# Antibody Fv substitutions against an inhibitor I9 domain-containing protein

The target was an inhibitor I9 domain-containing protein from Saccharomycetales: MAGKSFIVTLKESAPDAQVAQFKRSINELGGAITHEFSLIKGYTVKLPEELHINKLKEGFNPIIANVEEDKEVHTQN

The starting Fv, with VH and VL each numbered sequentially, was: VH: QITLKESGPTLVKPTQTLTLTCTFSGFSLVTPLLAISWIRQPPGKALEWLASINGEDDKSYNPSLKSRLTVTKDTSKNQVVLTMTNMDPVDTATYYCAREVFKELDYWGQGTLVTVSS VL: DIQMTQSPSSLSTSVGDRVTITCRASQDVSNELAWYQQKPGKAPKLLIYDAAILQSGVASRFSGSGSGTDFTFTISSLQPEDVATYFCQQDYSRPFTFGQGTKLEIK

Computed backbone of the complex, before any changes:
Amino acid sequence: MAGKSFIVTLKESAPDAQVAQFKRSINELGGAITHEFSLIKGYTVKLPEELHINKLKEGFNPIIANVEEDKEVHTQN
Amino acid sequence: QITLKESGPTLVKPTQTLTLTCTFSGFSLVTPLLAISWIRQPPGKALEWLASINGEDDKSYNPSLKSRLTVTKDTSKNQVVLTMTNMDPVDTATYYCAREVFKELDYWGQGTLVTVSS
Amino acid sequence: DIQMTQSPSSLSTSVGDRVTITCRASQDVSNELAWYQQKPGKAPKLLIYDAAILQSGVASRFSGSGSGTDFTFTISSLQPEDVATYFCQQDYSRPFTFGQGTKLEIK
């Protein structure tokens, strides 16, 4: 099954330790951070299963500002 | 590839202590996001959650069995160990370990049947 | 502990029929409910989590709905390979608790 990509934006106030734990959890689940945004605490993440992003949102809820699916720009309706 | 496998004795006498090992591969157990849970299923009955331990060594136990249960981990061996004291015939069940991703049990071992009998 | 009560206990129906199984929690569990399929001698397989979200690789004929205390699991068109026992499980609070199961057979 192909993994999916998501754009995760963390709150500006997120403590560095919790940001590091978020990043480590991506790798622990078998995912990868494919891009880190320079002007905000934002990350493009690729995860093996959709369940993983849903549970990351729940587990890191206090520091997450937004999560969007990073969809390809073609035949999705 | 994510796998979990339970190992330990299949026959235990009443009053003895059961020790089961969950050996997992394909993931690390480091952060509080991931945990290993132990669940049992008596023949023909509902599943019962027993205990879990996360990557930061936080543990939780089913309150009805807490005095009898201990869960520990050895991250260098990718193993989690469940100990249950004072076994009784009513504890006869299939015992599973499963990976927990923030409370969701996404991968399960095949299970091991433990029979408690004289 | 949060009690999970399933209905019916068993069900016998025909290939192609719509199957509905219900699960009631003794208190509000929000959307924190999962549905599992278990075949004889096998571990449970997660089908649906957070009440309505289909797990990866699970056929689209399976669905779930509900929130709070009342939840429904549906197979839109029963297939021969769907013969199994189905369980609900709340993961709102520990201890996690499971329904007693619904045994599904084809007549």
């Amino acid at each position: 099954m192909a993994g999916k990509s998501f754009i995760v934006t963390l709150k500006e106030s997120a403590p560095d330790a919790q940001v590091a734990q978020f990043k480590r959890s991506i790798n622990e689940l078998g995912g990868a951070i494919t891009h880190e945004f320079s002007l905000i605490k934002g990350y493009t993440v690729k995860l093996p299963e959709e369940l993983h992003i849903n549970k990351l949102k729940e587990g890191f809820n206090p520091i997450i500002a937004n999560v969007e699916e990073d969809k390809e720009v073609h035949t999705q309706n | 590839q994510i796998t979990l496998k339970e190992s330990g004795p299949t026959l235990v006498k009443p009053t003895q202590t059961l020790t089961l090992t969950c050996t997992f591969s394909g993931f690390s157990l480091v952060t509080p996001l991931l945990a290993i849970s132990w669940i049992r299923q008596p023949p023909g009955k509902a599943l019962e959650w027993l205990a879990s331990i996360n990557g930061e060594d936080d543990k939780s136990y089913n309150p009805s069995l807490k005095s009898r249960l201990t869960v520990t981990k050895d991250t260098s061996k990718n193993q989690v160990v469940l100990t249950m004291t004072n076994m009784d015939p009513v504890d006869t069940a299939t015992y599973y370990c499963a990976r927990e991703v923030f409370k969701e049990l996404d991968y399960w071992g095949q299970g091991t049947l433990v029979t408690v009998s004289s | 502990d949060i009690q999970m009560t399933q209905s019916p206990s068993s069900l016998s129906t025909s290939v192609g029929d719509r199957v509905t199984i219900t699960c009631r929690a003794s208190q509000d569990v929000s959307n924190e409910l999962a549905w599992y399929q278990q075949k004889p001698g096998k571990a449970p397989k997660l089908l649906i989590y957070d009440a309505a979200i289909l797990q990866s690789g699970v056929a689209s004929r399976f669905s779930g709905s509900g929130s709070g205390t009342d939840f429904t699991f549906t197979i839109s068109s029963l297939q021969p390979e769907d013969v199994a026992t189905y369980f609900c499980q709340q993961d709102y609070s520990r201890p996690f608790t499971f329904g007693q199961g619904t045994k599904l057979e084809i007549k």

All structures and effects described here were predicted, and none came from measurement.

## VH phenylalanine 102 to asparagine

The predicted consequence of VH phenylalanine 102 to asparagine was greatly weakened binding relative to the starting Fv, the initial reference. In CDR-H3, the ring had rested against target Lys55, Glu58 and Gly59. The design had no reliable pose, but a small amide probably could not replace that broad nonpolar surface.

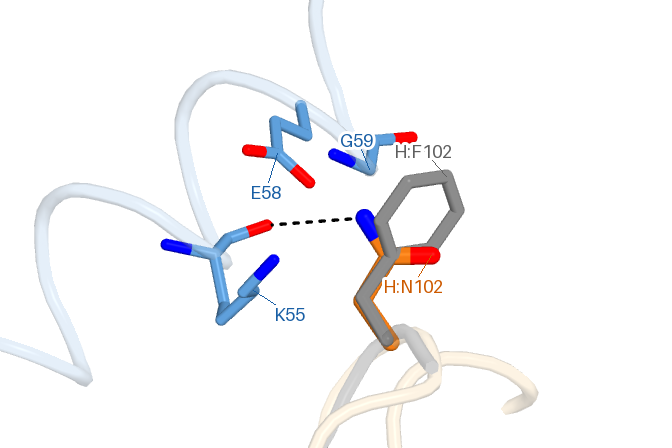
VH phenylalanine 102 (gray) to asparagine (orange), with target Lys55, Glu58 and Gly59 (blue). Only one of the repeated predictions is pictured each time, with dashes for its possible hydrogen bonds; a bond that most other predictions lack is treated as absent in the text.

## VH valine 101 to glutamine and phenylalanine 102 to histidine

As modelled, these substitutions likely made the Fv a much looser binder than the reference. VH Val101 had contacted target Leu29, Leu51 and Lys55. Making both CDR-H3 residues more polar may have spoiled the hydrophobic fit, although the new arrangement was uncertain.

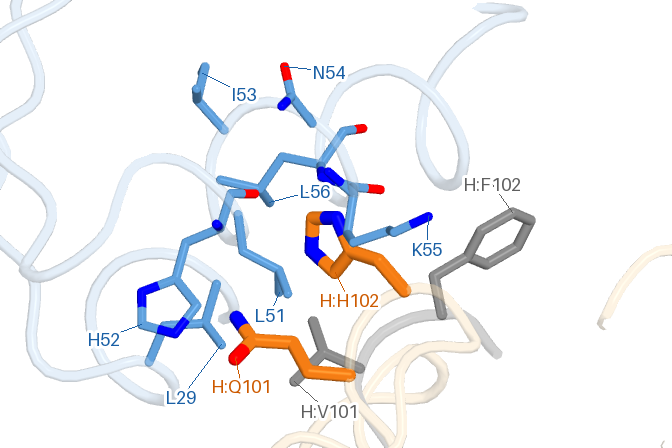
VH valine 101 to glutamine and phenylalanine 102 to histidine, overlaid on the reference pose near target Leu29, Leu51 and Lys55.

## VH leucine 34 to histidine and tyrosine 107 to asparagine

This design's affinity was estimated to be far lower than the reference's. VH Leu34 in CDR-H1 had lain against target Glu28 and Leu29, while VH Tyr107 in CDR-H3 hydrogen-bonded to target Glu49. No dependable complex emerged, and either substitution could have been responsible.

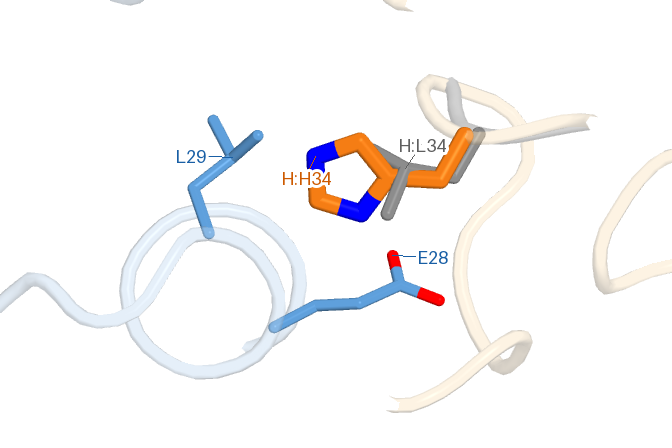
VH leucine 34 to histidine, overlaid on the reference pose near target Glu28 and Leu29.

## VH glutamate 56 to glutamine and VL tyrosine 49 to threonine

The pair seemed to diminish predicted affinity sharply. VH Glu56 in CDR-H2 had hydrogen-bonded to target Gln21. Framework residue VL Tyr49 had covered target Leu51 and Lys55, with hydrogen bonds to Asn54 and the Leu51 backbone. Threonine probably lacked that reach, but the pose was unresolved and the two effects were inseparable.

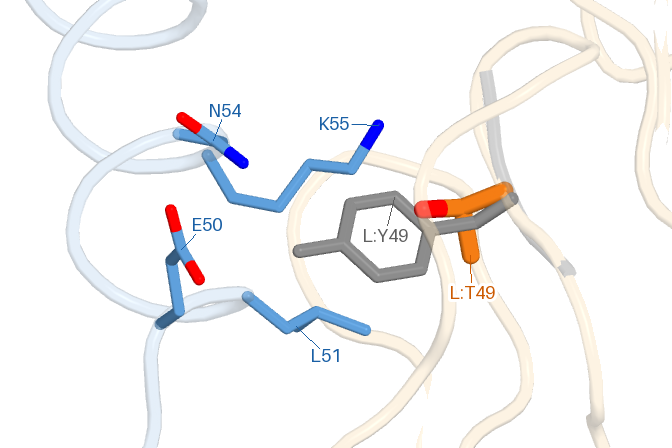
VL tyrosine 49 to threonine, overlaid on the reference pose near target Leu51, Asn54 and Lys55.

## VH threonine 31 to glutamine

Seemingly, computed affinity with VH threonine 31 to glutamine was far below the reference's. This CDR-H1 threonine had nestled against target Gln21, Arg24 and Glu28, hydrogen-bonding to Ser25 and Glu28. Glutamine may have been too long to sit so near the helix, though the design could not be placed reliably.

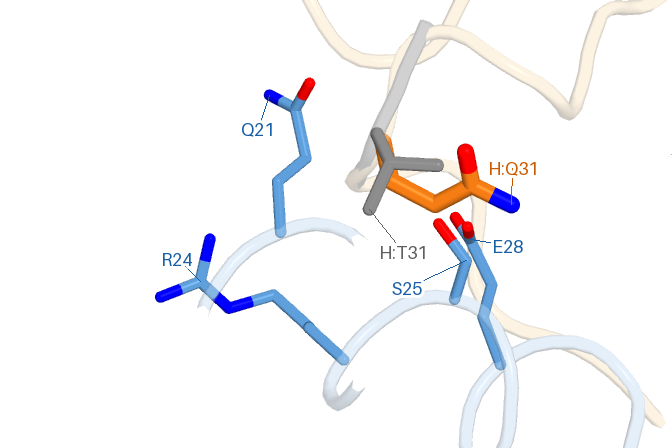
VH threonine 31 to glutamine, overlaid on the reference pose near target Gln21, Arg24, Ser25 and Glu28.

## VH aspartate 106 to threonine

The modelled consequence of VH aspartate 106 to threonine was much weaker binding. The aspartate had only grazed target Leu51 and His52, and the design gave no trustworthy pose, so contacts did not explain the loss. A role in shaping CDR-H3 was one possibility.

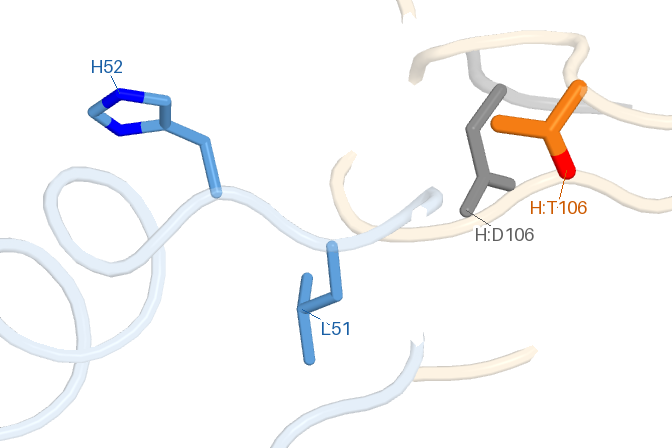
VH aspartate 106 to threonine, with target Leu51 and His52.

## VL glutamine 55 to arginine

By prediction, VL glutamine 55 to arginine likely made the Fv a much tighter binder, and this design became the reference. In CDR-L2, a hydrogen bond to target Glu49 gave way to a salt bridge, suggesting that this acidic loop residue preferred a positive partner. VH Asp106 also gained a hydrogen bond to target His52, while VH Tyr107 lost its bond to target Glu49 and VH Val101 lost contact with target Leu51.

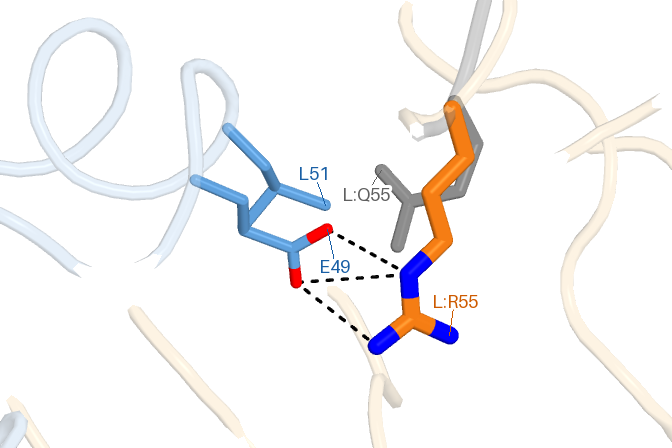
VL glutamine 55 to arginine, with target Glu49 and Leu51.

## VH phenylalanine 102 to lysine and VL arginine 55 to histidine

This design's affinity was estimated to be far below the new reference's. Its pose was uncertain, but both substitutions had plausible costs. Lysine replaced a ring with a positive charge beside target Lys55, and mostly neutral histidine was unlikely to sustain the salt bridge to target Glu49.

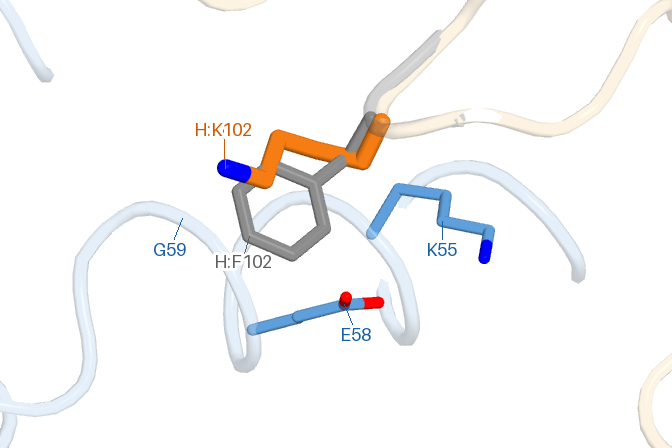
VH phenylalanine 102 to lysine, with target Lys55, Glu58 and Gly59.

## VH serine 28 to proline and glutamate 104 to isoleucine

Together these seemed to enhance predicted affinity, and both entered the reference. In CDR-H1, proline pressed against target Glu28, which serine had only brushed. In CDR-H3, isoleucine gave up a salt bridge to target Lys55 but still packed against it and also reached Leu51. Added nonpolar contact may have outweighed the lost charge pair. VH Val30 also gained packing against target Glu28, and VL Tyr49 a hydrogen bond to the target Leu51 backbone.

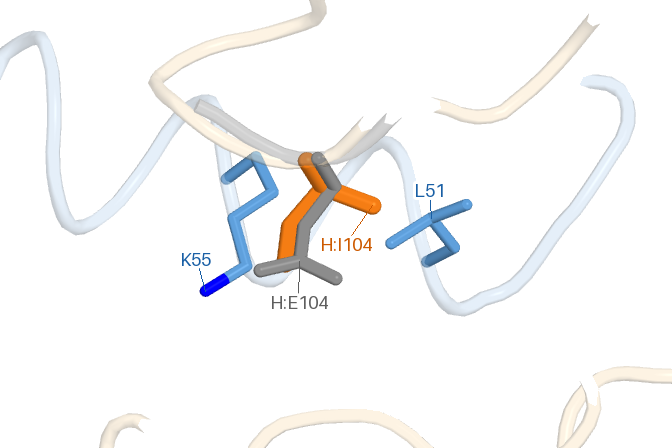
VH glutamate 104 to isoleucine, with target Leu51 and Lys55.

## VH threonine 31 to valine and VL glutamate 32 to lysine

Seemingly, this design's computed affinity was about the same as that of the reference, which was retained. Valine lost threonine's side-chain hydrogen bonds and its contact with target Gln21, and VH Leu33 withdrew from target Ser25 and Leu29. In CDR-L1, lysine turned repulsion with target Glu58 into a salt bridge but lay near the like charge of target Lys55. Gains and losses may have cancelled.

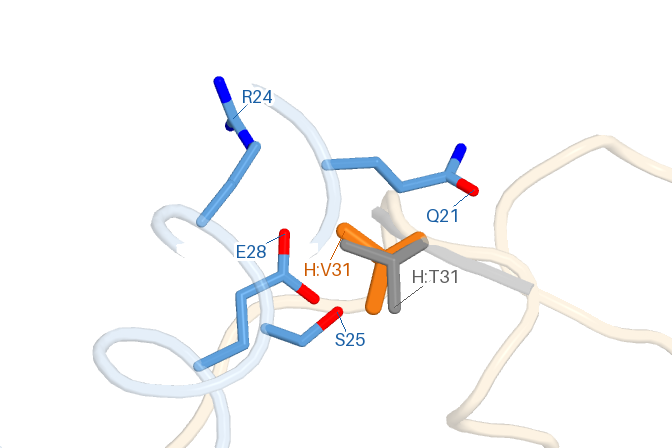
VH threonine 31 to valine, with target Gln21, Arg24, Ser25 and Glu28.

## VH proline 28 to aspartate and isoleucine 104 to leucine

The predicted consequence of this pair was roughly preserved binding, and neither substitution was kept. Leucine met target Leu51 and Lys55 as isoleucine had, suggesting that either aliphatic shape could serve. Aspartate scarcely reached target Glu28, but gains elsewhere, including a hydrogen bond from VH Tyr107 to target Glu49, may have compensated.

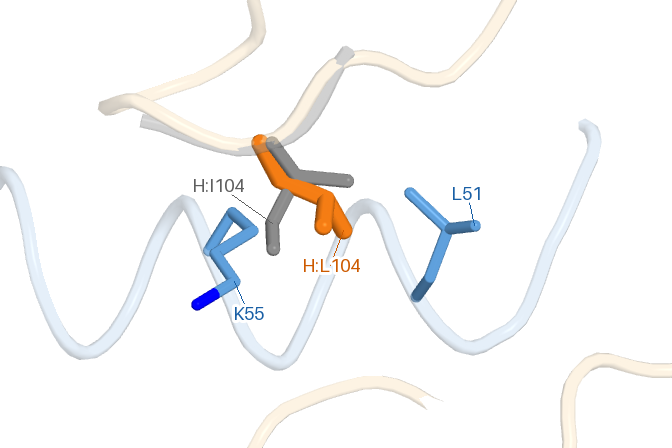
VH isoleucine 104 to leucine, with target Leu51 and Lys55.

## VH leucine 33 to valine and glycine 55 to serine

As modelled, these substitutions likely made the Fv a far looser binder. In CDR-H1, the shorter valine kept contact with target Ser25 and Leu56 but exchanged Leu29 for Phe60. Hydrogen bonds from VH Thr31 to target Ser25 and from VH Glu56 to target Gln21 disappeared. VH position 55 in CDR-H2 made no lasting target contact with either residue, though an indirect effect remained possible.

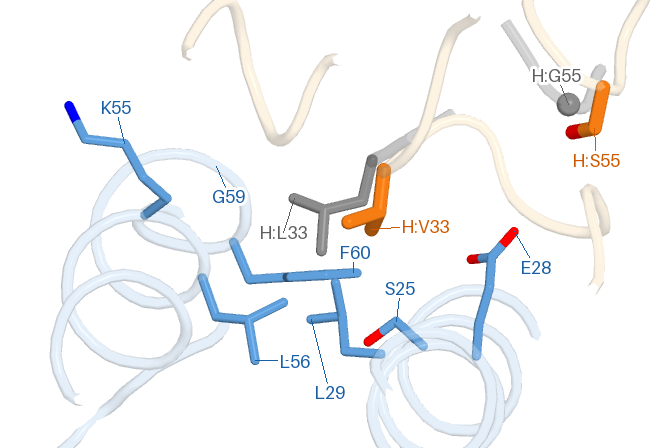
VH leucine 33 to valine and glycine 55 to serine, with target Ser25, Leu29, Leu56 and Phe60.

## VH proline 28 to serine

With VH proline 28 to serine, affinity was estimated to be lower than the reference's. Serine only skimmed target Glu28, and packing was lost between VH Val30 and target Glu28 and between VH Thr31 and target Ser25. In this background, proline apparently helped seat CDR-H1 against the helix.

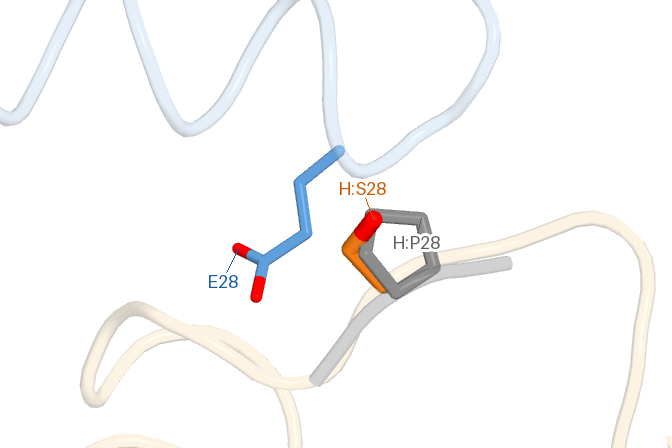
VH proline 28 to serine, with target Glu28.

## VH leucine 34 to glutamate and valine 101 to leucine

The pair seemed to diminish computed affinity severely. Glutamate may have been repelled by target Glu28, against which VH Leu34 had rested, and a larger residue at VH 101 may have crowded target Leu29 and Lys55. No credible pose was available to check either idea.

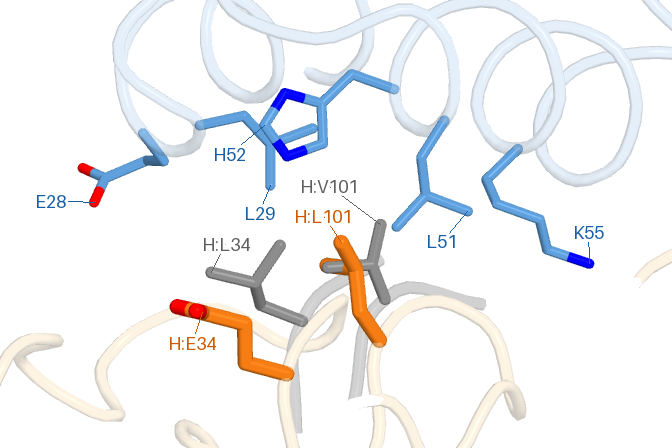
VH leucine 34 to glutamate and valine 101 to leucine, with target Glu28, Leu29, Leu51 and Lys55.

## VH proline 28 to serine and leucine 33 to valine

Seemingly, this design's predicted affinity was far below the reference's. Serine again made little contact with target Glu28, while valine lost target Leu29 and Leu56 and lay against Ser25 and Phe60. The drop exceeded that with serine alone, suggesting that VH Leu33 needed its length to engage the target's leucines.

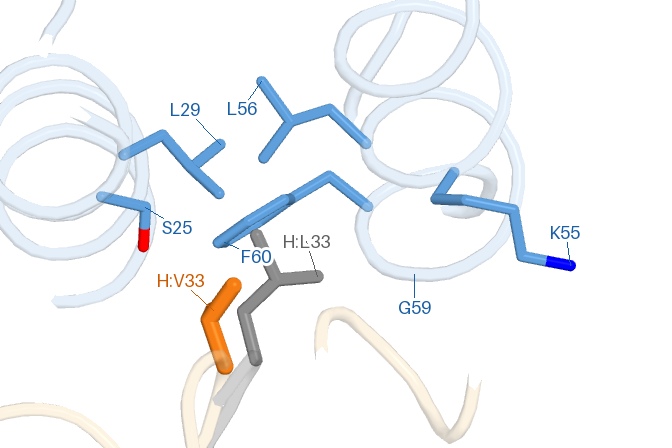
VH leucine 33 to valine, with target Ser25, Leu29, Leu56 and Phe60.

## VH proline 28 to serine and threonine 31 to valine

The predicted consequence of this pair was strengthened binding, and the design became the reference. VH Ser28 formed a backbone hydrogen bond to target Glu28, while VH Val30 lost one. Valine lay against target Arg24, Ser25 and Glu28 without threonine's hydrogen bonds, and VH Leu34 lost contact with target Leu29.

Because serine alone had been unfavorable, valine accounted for the gain in this background. It may have offered a similar shape without the cost of burying a hydroxyl. Its earlier neutral showing, alongside VH Pro28 and VL Lys32, suggested that context mattered.

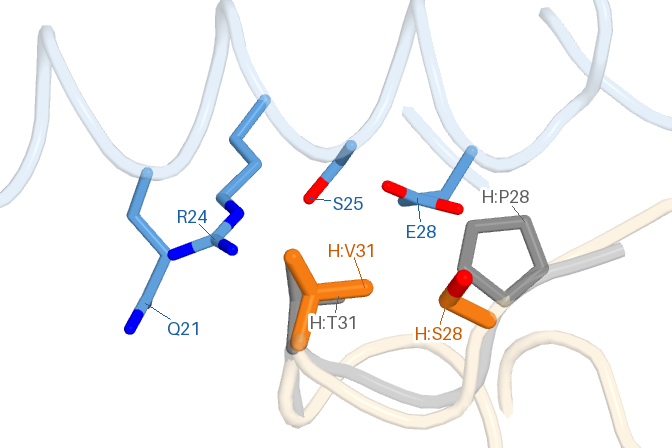
VH proline 28 to serine and threonine 31 to valine, with target Gln21, Arg24, Ser25 and Glu28.

## VH leucine 34 to tyrosine and VL tyrosine 49 to arginine

By prediction, these substitutions likely made the Fv a much looser binder. Tyrosine may have been too bulky beside target Glu28, while arginine put a positive charge where a ring had met target Leu51 and Lys55. The pose was unreliable, and neither substitution could be singled out.

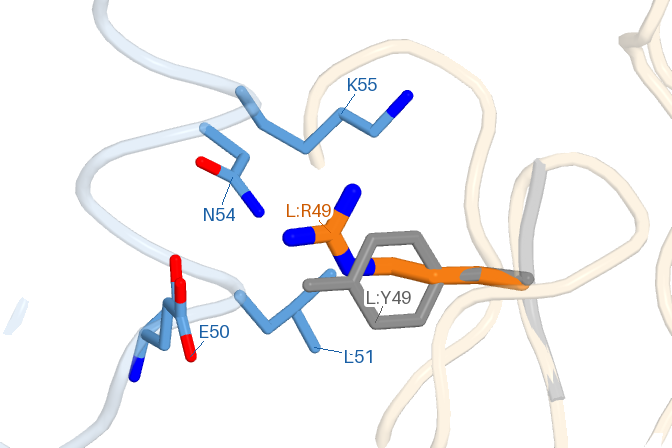
VL tyrosine 49 to arginine, overlaid on the reference pose near target Leu51, Asn54 and Lys55.

## What the predictions favored

The best design combined VH threonine 31 to valine, VH glutamate 104 to isoleucine and VL glutamine 55 to arginine, and was predicted to bind far more tightly than the starting Fv: VH: QITLKESGPTLVKPTQTLTLTCTFSGFSLVVPLLAISWIRQPPGKALEWLASINGEDDKSYNPSLKSRLTVTKDTSKNQVVLTMTNMDPVDTATYYCAREVFKILDYWGQGTLVTVSS VL: DIQMTQSPSSLSTSVGDRVTITCRASQDVSNELAWYQQKPGKAPKLLIYDAAILRSGVASRFSGSGSGTDFTFTISSLQPEDVATYFCQQDYSRPFTFGQGTKLEIK

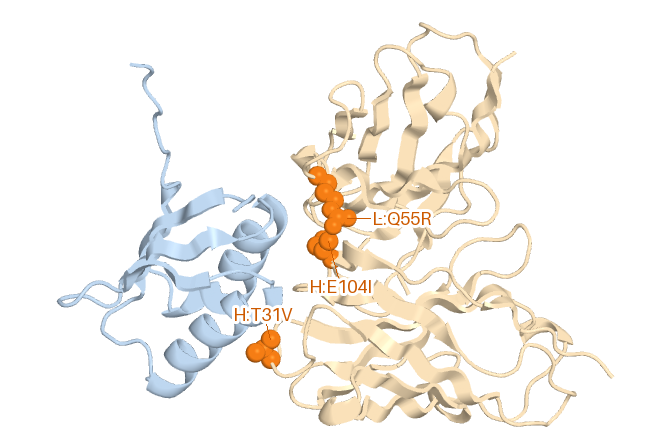
The final complex, with the target pale blue, the Fv pale orange and side chains differing from the start as orange spheres.

The predictions favored nonpolar side chains against the target's helices. In CDR-H1, that meant compact VH Val31, paired with VH Ser28, against target Arg24, Ser25 and Glu28, and VH Leu33 reaching target Leu29 and Leu56. Around target Lys55, it meant VH Val101, aromatic VH Phe102 and VL Tyr49, and isoleucine or probably leucine at VH 104. The favored polar partners were VL Arg55 for target Glu49 and VH Asp106 for target His52.

The clearest things to avoid were glutamine at VH 31, a shorter side chain at VH 33, a polar replacement for VH Phe102 and threonine at VH 106. Replacing VH Leu34, VH Val101 or VL Tyr49 was also disfavored, although that evidence came only from paired substitutions.